Biochemist: The antibody Fv covers two helices, a loop and a neighboring strand of an acylphosphatase from Bacteroidota.

The target sequence is: MMRWRITIYGRVQGVFYRKSTQQKARQLGLVGWVMNRPDGSVLAEIQGTEELLQEMVDWCWQGPPACDVIKIEKTEVPVEPSEAFEIRI

The starting Fv is: VH: EVQLLESGGDLIQPGGSLRLSCAASGVTLSDYFMSWVRQAPGKGLEWVSIIYKADYTHYADSVKGRFTISRDNSKNTLYLQMHSLRAEDTAVYYCARIDGGRAMGVWGKGTTVTVSS VL: DIVMTQSPSFLSASVGDRVTITCRASQGINNALAWYQQKPGKAPKLLIQAASSLESGVPSRFSGSGSGTEFTLTISSLQPEDFATYYCQQYFSSRYTFGQGTKVEIK

Backbone model:
Amino acid sequence: MMRWRITIYGRVQGVFYRKSTQQKARQLGLVGWVMNRPDGSVLAEIQGTEELLQEMVDWCWQGPPACDVIKIEKTEVPVEPSEAFEIRI
Amino acid sequence: EVQLLESGGDLIQPGGSLRLSCAASGVTLSDYFMSWVRQAPGKGLEWVSIIYKADYTHYADSVKGRFTISRDNSKNTLYLQMHSLRAEDTAVYYCARIDGGRAMGVWGKGTTVTVSS
Amino acid sequence: DIVMTQSPSFLSASVGDRVTITCRASQGINNALAWYQQKPGKAPKLLIQAASSLESGVPSRFSGSGSGTEFTLTISSLQPEDFATYYCQQYFSSRYTFGQGTKVEIK
């Protein structure tokens, strides 16, 4: 069980990126959250097995059709108690 | 007109290496995700690899560790470097441009790789 | 990986017939499905993306439907130039997979 913090840069706000991320994370059985940042990036924390986290990051590069991902930064963070994958304000 | 043209396919023995090229015209490759797809004789289509922006790459399990996708933006050319070739790698190899909707909207004509003793 | 299963694998039909090809995904893929046409010795050609969105220049006799796990490609009136193999493909996962193909022959 691992937890990653990822920051997704590009045209990623206003294109359903957070909703699509939540849907994919839930389908994979991951927990954590996703939010928009004031600088135009999307920030997420994803928790699960390393294999599923890698699959999630691979998906994040693709994203929903209207987006344009140009960079993703990833750091490992301590695991946390979490029951769901939610969009944060 | 957008065109993709593959080259570098050859007859090669098992364990050998080849580099495939995909030259693009009418499009800037760095603006798109690009993919390799192969088709064994008489068989269906099999995805091989994709390159995203910032040169993030992903591979099918059957080729991971043996194949490397890359591109040279100054030559507007996509590559597939293949090592440790096996008989099951025998196929026509296509390069494809992934459109904004994420389907493969533009395909090359293919180049044939034959791995045989 | 998401397994894509097409039915039928082979079909023979006459010019003017309505032809239906189905594609089943082993898990939900929303509408992230494309259909390709491939003629012998040629590269695949994208016909439909997003399950139902017809590509520019594709004849209107082609249509797609479905979502989730069940998808259909329909040719409303088969023409001689529609002799080809048709593939579905999911792009929901970062590990793209194709169906095994459906070969359509004209009687």

Structural biologist: Structures and binding changes alike are computed, with no measurement to confirm them. Numbering is sequential along each chain; H: and L: mark the heavy and light chains, and target residues have no prefix. Each candidate is compared with the template, the best design so far.

Biochemist: Take H:Tyr56→Phe. This CDR-H2 tyrosine hydrogen-bonds to Gln54 and Asp58 and lies against Asp58 and Trp61.

Structural biologist: Predicted binding is sharply reduced, and no reliable pose emerges. Only the hydroxyl is removed, so hydrogen bonding probably matters here.

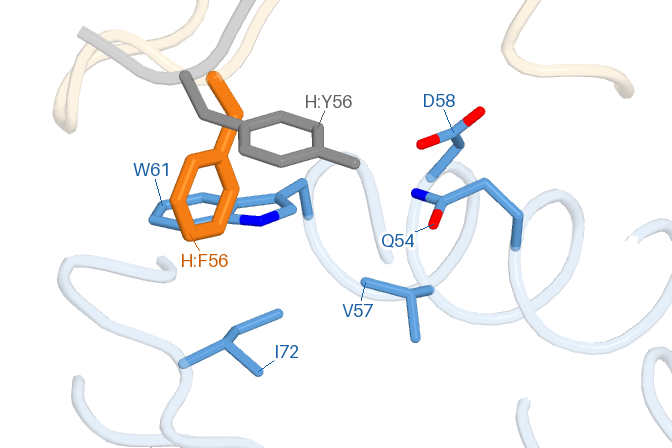
H:Tyr56→Phe overlaid on the template's pose near Gln54, Asp58 and Trp61, with the old side chain gray, the new one orange and the target blue. Each close-up shows one of several predicted models, with close polar atoms joined by dashes; the discussion ignores those that don't recur across predictions.

Biochemist: What about H:Gly101→Lys with L:Asn30→Met? The originals graze Pro65 and Gln23, respectively.

Structural biologist: The candidate scores below the template. Its placement is uncertain, and either longer side chain could be responsible.

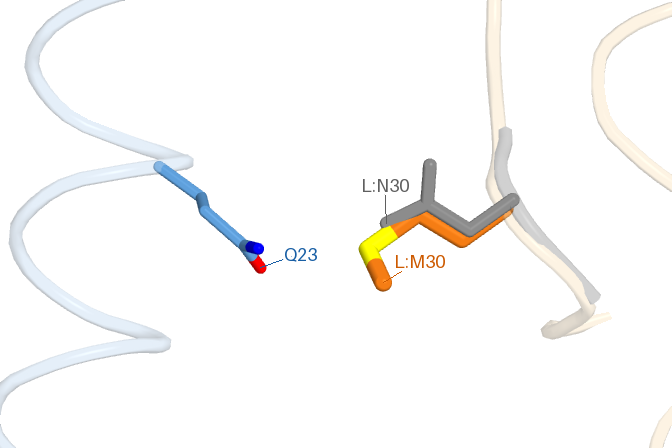
L:Asn30→Met overlaid on the template's pose beside Gln23.

Biochemist: And H:Lys53→Tyr with L:Gly28→Ala? The lysine forms a salt bridge with Asp68; the glycine's backbone hydrogen-bonds to Gln27.

Structural biologist: Together they are predicted to destabilize the complex greatly. There is no dependable pose; losing the charge pair is a plausible cause, but that swap isn't isolated.

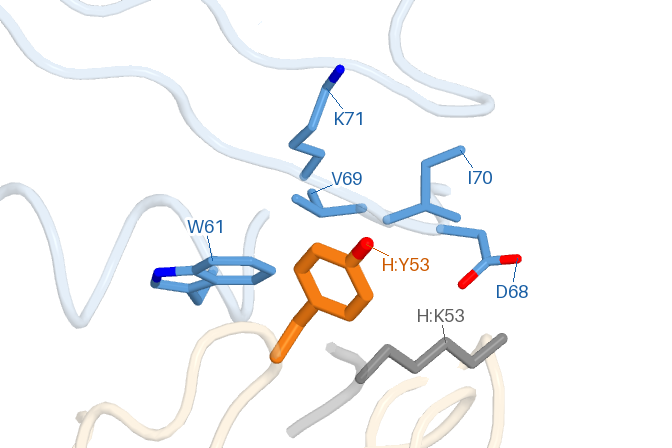
H:Lys53→Tyr near Trp61, Asp68 and Ile70.

Biochemist: Suppose H:Tyr56→Leu, at the Gln54, Asp58 and Trp61 contact, joins L:Ser94→His, where serine rests on Asp58.

Structural biologist: That scores far below the template, with the pose unresolved. Leucine's inability to hydrogen-bond may contribute, as may the bulkier histidine.

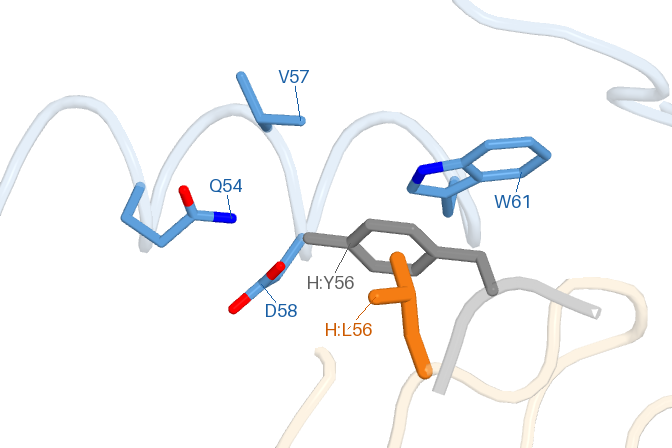
H:Tyr56→Leu near Gln54, Asp58 and Trp61.

Biochemist: How does L:Phe92→Tyr fare? That CDR-L3 ring leans on Lys24 and Gln27.

Structural biologist: Predicted binding is reduced. No trustworthy pose shows why, but the site may not accommodate an added hydroxyl.

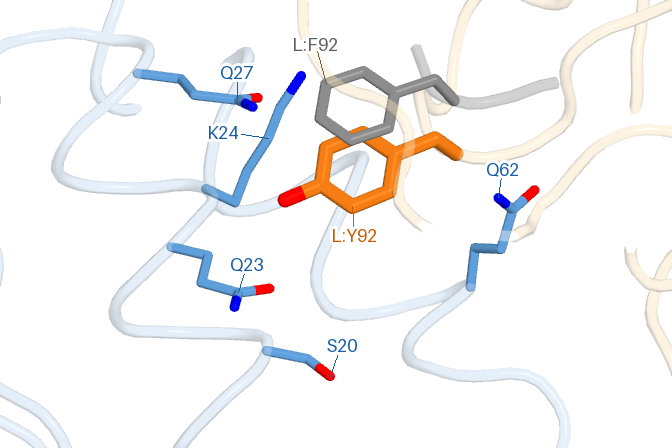
L:Phe92→Tyr near Gln23, Lys24 and Gln27.

Biochemist: Consider H:Tyr52→Gln with L:Tyr91→Arg. The first tyrosine packs against Trp61 and Gln62; the second hydrogen-bonds to Gln62 through its backbone.

Structural biologist: The pair scores below the template, without a convincing pose. Lost ring packing or the new charge might explain it.

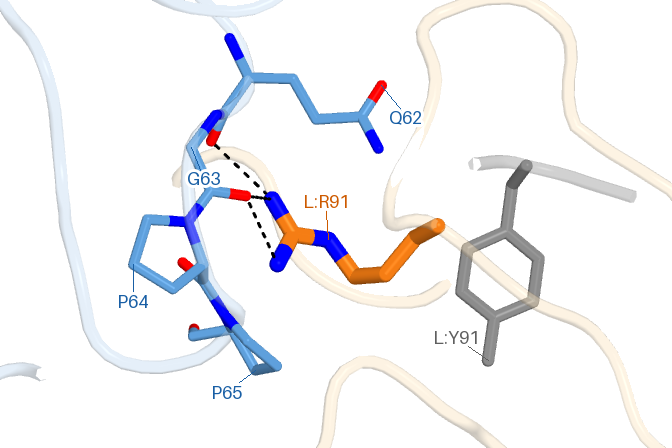
L:Tyr91→Arg near Gln62 and Pro65.

Biochemist: What if H:Tyr56→Phe accompanies L:Phe92→Ile? The old rings meet Gln54, Asp58 and Trp61, and Lys24 and Gln27, respectively.

Structural biologist: Predicted binding is greatly reduced, and the pose is uncertain. H:Tyr56→Phe does that alone, so we learn little about isoleucine.

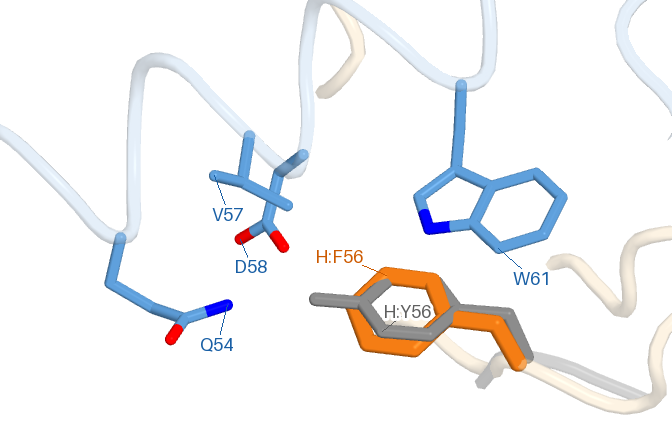
H:Tyr56→Phe near Gln54, Asp58 and Trp61.

Biochemist: And L:Tyr96→Leu? The tyrosine both hydrogen-bonds to Gln62 and presses against it.

Structural biologist: This swap is predicted to destabilize the complex. No firm pose results; presumably leucine cannot replace the ring's packing, the hydroxyl's bond, or both.

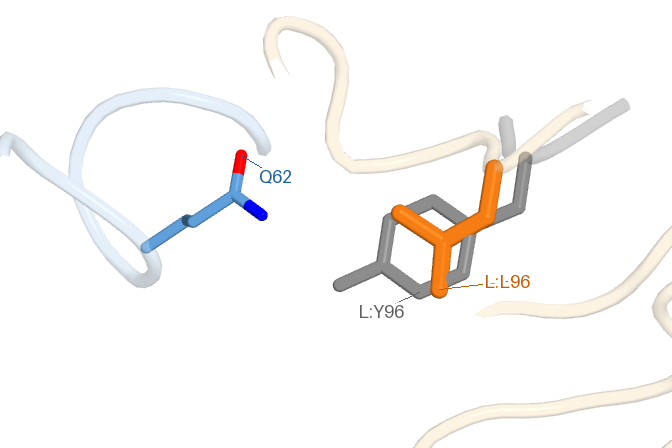
L:Tyr96→Leu beside Gln62.

Biochemist: Take H:His58→Asn with H:Arg102→Lys. The histidine touches and hydrogen-bonds to Asp58; the CDR-H3 arginine lies on Gln62 and bonds to its backbone.

Structural biologist: The candidate scores far above the template and replaces it. H:Asn58 only brushes Asp58, but H:Lys102 packs against Pro65 and hydrogen-bonds to the backbone of Pro64, Pro65 and Cys67. H:Tyr52 gains a bond to Gln62 and L:Tyr91 meets Pro65, while H:Ala54 leaves Trp61. Lysine's compact ammonium group probably suits the loop's carbonyls, though the swaps share the credit.

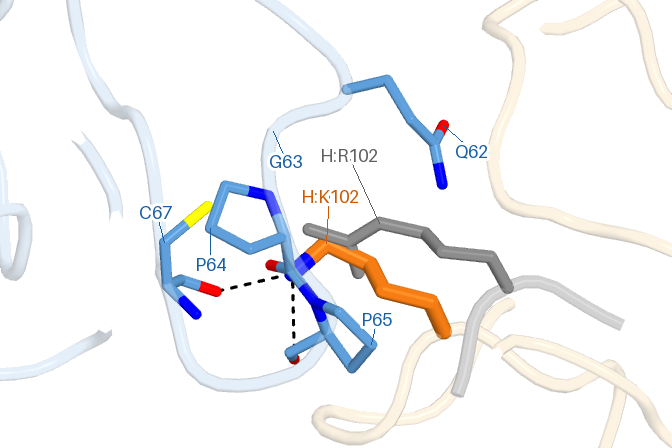
H:Arg102→Lys near Gln62, Pro64, Pro65 and Cys67.

Biochemist: What about H:Tyr56→His, L:Tyr91→Gln and L:Arg95→Pro? H:Tyr56 contacts Gln54, Asp58 and Trp61, L:Tyr91 contacts Gln62 and Pro65, and L:Arg95 has no lasting partner.

Structural biologist: Predicted binding is improved, so this becomes the template. H:His56 hydrogen-bonds to Asp58 and Trp61 and packs against the latter. L:Gln91 keeps the backbone bond to Gln62, and L:Pro95 has no steady partner either. H:Gly101 gains a backbone-to-backbone bond with Pro65, H:Ala54 returns to Trp61, and L:Ser94 leaves Asp58. Histidine plausibly fits because, like tyrosine, it is a ring that donates hydrogen bonds, but no swap is isolated.

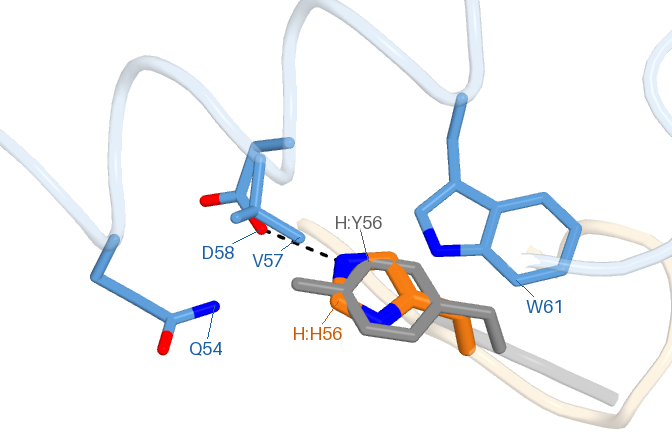
H:Tyr56→His near Asp58 and Trp61.

Biochemist: And H:Phe33→Ala? This CDR-H1 ring just skims Trp61 and Val69.

Structural biologist: It is predicted to stabilize the complex and is carried into the template. Alanine makes no persistent target contact. H:Lys102 settles against Cys67 but loses its bonds to Pro64 and Pro65, and H:Lys53 loses a contact with Ile70. These changes don't explain the gain; perhaps removing bulk relieves crowding.

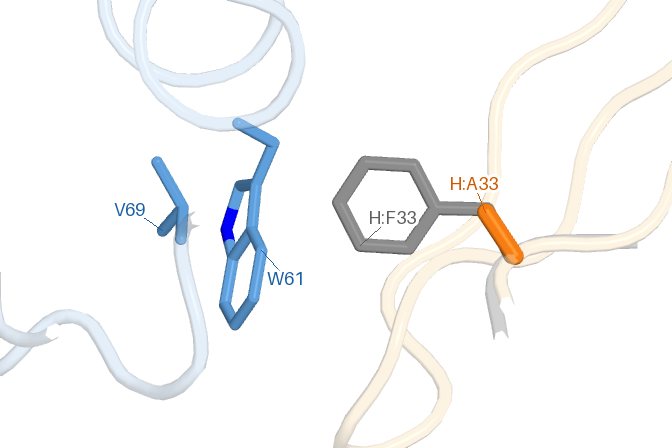
H:Phe33→Ala near Trp61 and Val69.

Biochemist: How about L:Phe92→Leu? The phenylalanine now sits against Gln23, with its backbone hydrogen-bonded to Trp59.

Structural biologist: It scores far below the template and cannot be placed confidently. Greasiness alone seems insufficient; the flat ring's shape probably matters.

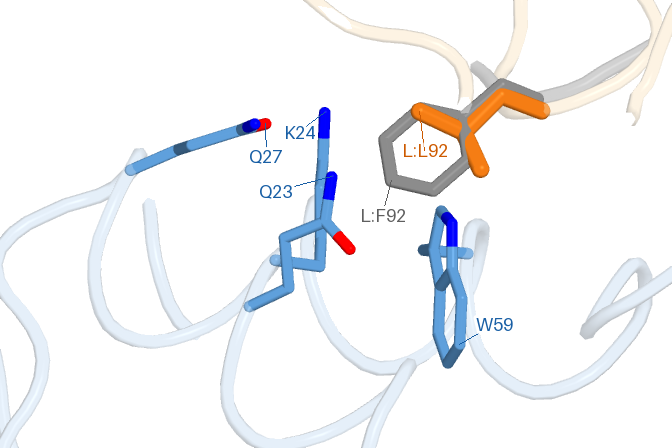
L:Phe92→Leu overlaid on the template's pose near Gln23 and Trp59.

Biochemist: Consider H:Ile50→Tyr, L:Ser93→Arg and L:Tyr96→Phe. The isoleucine grazes Gln62, the serine hydrogen-bonds to Lys24, and the tyrosine packs and bonds with Gln62.

Structural biologist: Predicted binding is much reduced. The pose shifts, and contacts with Pro65 and Gln23 are lost. H:Tyr50 finds no steady partner, and L:Phe96 keeps only the packing. L:Arg93 pairs with Glu55 but sits near the positive Lys24, so repulsion is one possible cause.

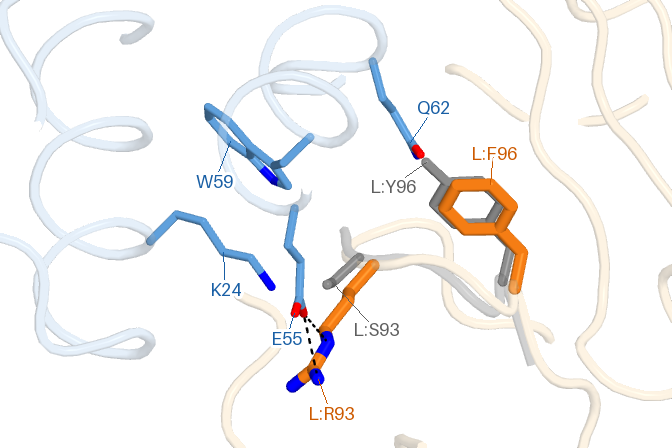
L:Ser93→Arg and L:Tyr96→Phe near Lys24, Glu55 and Gln62.

Biochemist: And L:Phe92→Pro, at the position contacting Gln23 and Trp59?

Structural biologist: It is predicted to destabilize the complex strongly. Proline scarcely reaches Trp59, L:Tyr96 loses its bond to Gln62, and H:Ala54 leaves Trp61. Proline lacks both an aromatic ring and a backbone NH, which probably unsettles this loop's fit.

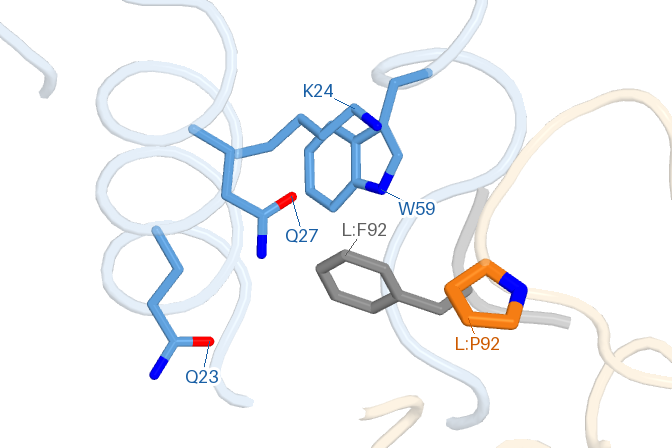
L:Phe92→Pro near Gln23 and Trp59.

Biochemist: What does H:Lys102→Asn do? The lysine bonds to the backbone of Gln62 and Cys67 and rests against both, plus Pro65.

Structural biologist: The candidate scores far below the template. Asparagine merely brushes Gln62, the pose moves, H:Tyr52 lets go of Gln62, and H:Gly101 loses its bond to Pro65. A short, neutral side chain apparently cannot anchor this loop.

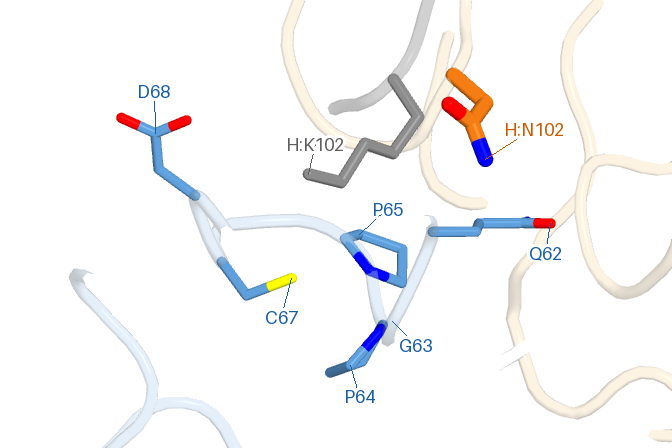
H:Lys102→Asn near Gln62, Pro65 and Cys67.

Biochemist: Take H:Gly101→Asn, L:Ala50→Pro and L:Tyr96→Phe. The glycine's backbone bonds to Pro65, the alanine grazes Pro65, and the tyrosine packs and bonds with Gln62.

Structural biologist: Predicted binding is essentially unchanged, so the template stays. H:Asn101 only skims Pro65 and Ala66, L:Pro50 packs against Pro65, and L:Phe96 still lies on Gln62. H:Lys102 trades its Gln62 bond for bonds to Pro64 and Pro65. Gains may offset losses, and the L:Tyr96 hydroxyl looks dispensable in this combination.

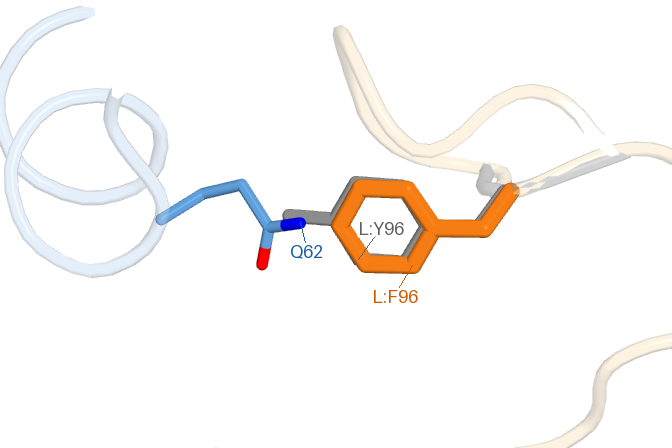
L:Tyr96→Phe beside Gln62.

Biochemist: And L:Ala32→Glu? This CDR-L1 alanine nestles against Pro65.

Structural biologist: Predicted binding is reduced. Glutamate keeps that contact, but H:Gly101 loses its bond to Pro65 and H:Lys102 leaves Gln62. A larger, negative side chain probably suits this carbonyl-lined loop poorly.

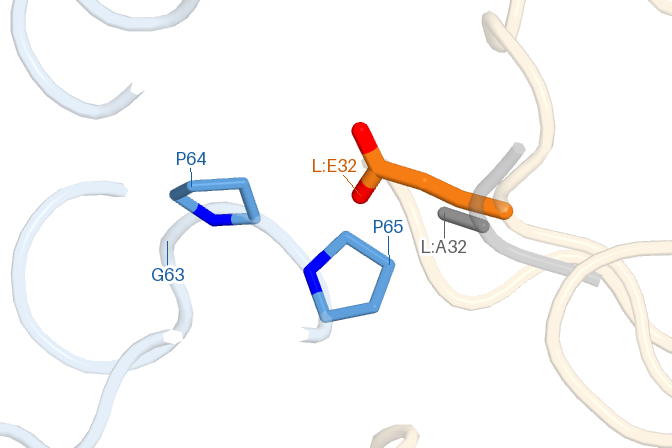
L:Ala32→Glu near Pro64 and Pro65.

Biochemist: Which design comes out best overall?

Structural biologist: The template carrying H:Phe33→Ala, H:Tyr56→His, H:His58→Asn, H:Arg102→Lys, L:Tyr91→Gln and L:Arg95→Pro. It scores far above the start, with a confidently predicted interface.

Its sequence is: VH: EVQLLESGGDLIQPGGSLRLSCAASGVTLSDYAMSWVRQAPGKGLEWVSIIYKADHTNYADSVKGRFTISRDNSKNTLYLQMHSLRAEDTAVYYCARIDGGKAMGVWGKGTTVTVSS VL: DIVMTQSPSFLSASVGDRVTITCRASQGINNALAWYQQKPGKAPKLLIQAASSLESGVPSRFSGSGSGTEFTLTISSLQPEDFATYYCQQQFSSPYTFGQGTKVEIK

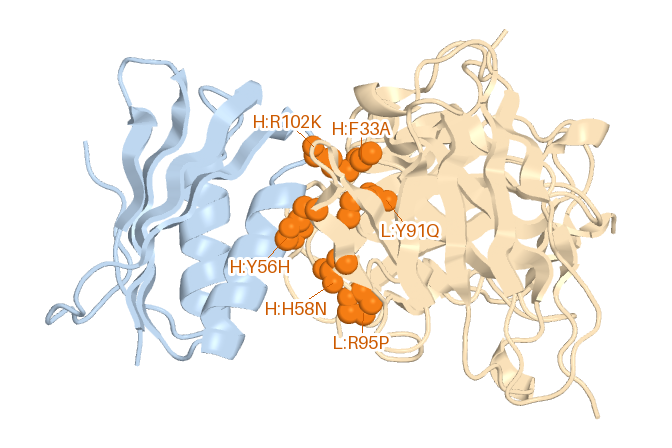
The final complex, target pale blue and binder pale orange, with side chains that differ from the start as orange spheres.

Biochemist: So what does this target want from a binder?

Structural biologist: The predictions favor lysine at H:102, reaching the backbone from Gln62 to Cys67, and a hydrogen-bonding ring at H:56 against Asp58 and Trp61. They favor phenylalanine at L:92 by Gln23 and Trp59, and small residues at H:33 and L:32. The best model also holds Gln62 with aromatic rings at H:52 and L:96, and pairs H:Lys53 with Asp68, though H:52 and H:53 never change alone. The predictions argue against purely hydrophobic residues at H:56, a short neutral one at H:102, leucine at L:96, tyrosine, leucine or proline at L:92, glutamate beside Pro65 and, more tentatively, positive charge beside Lys24.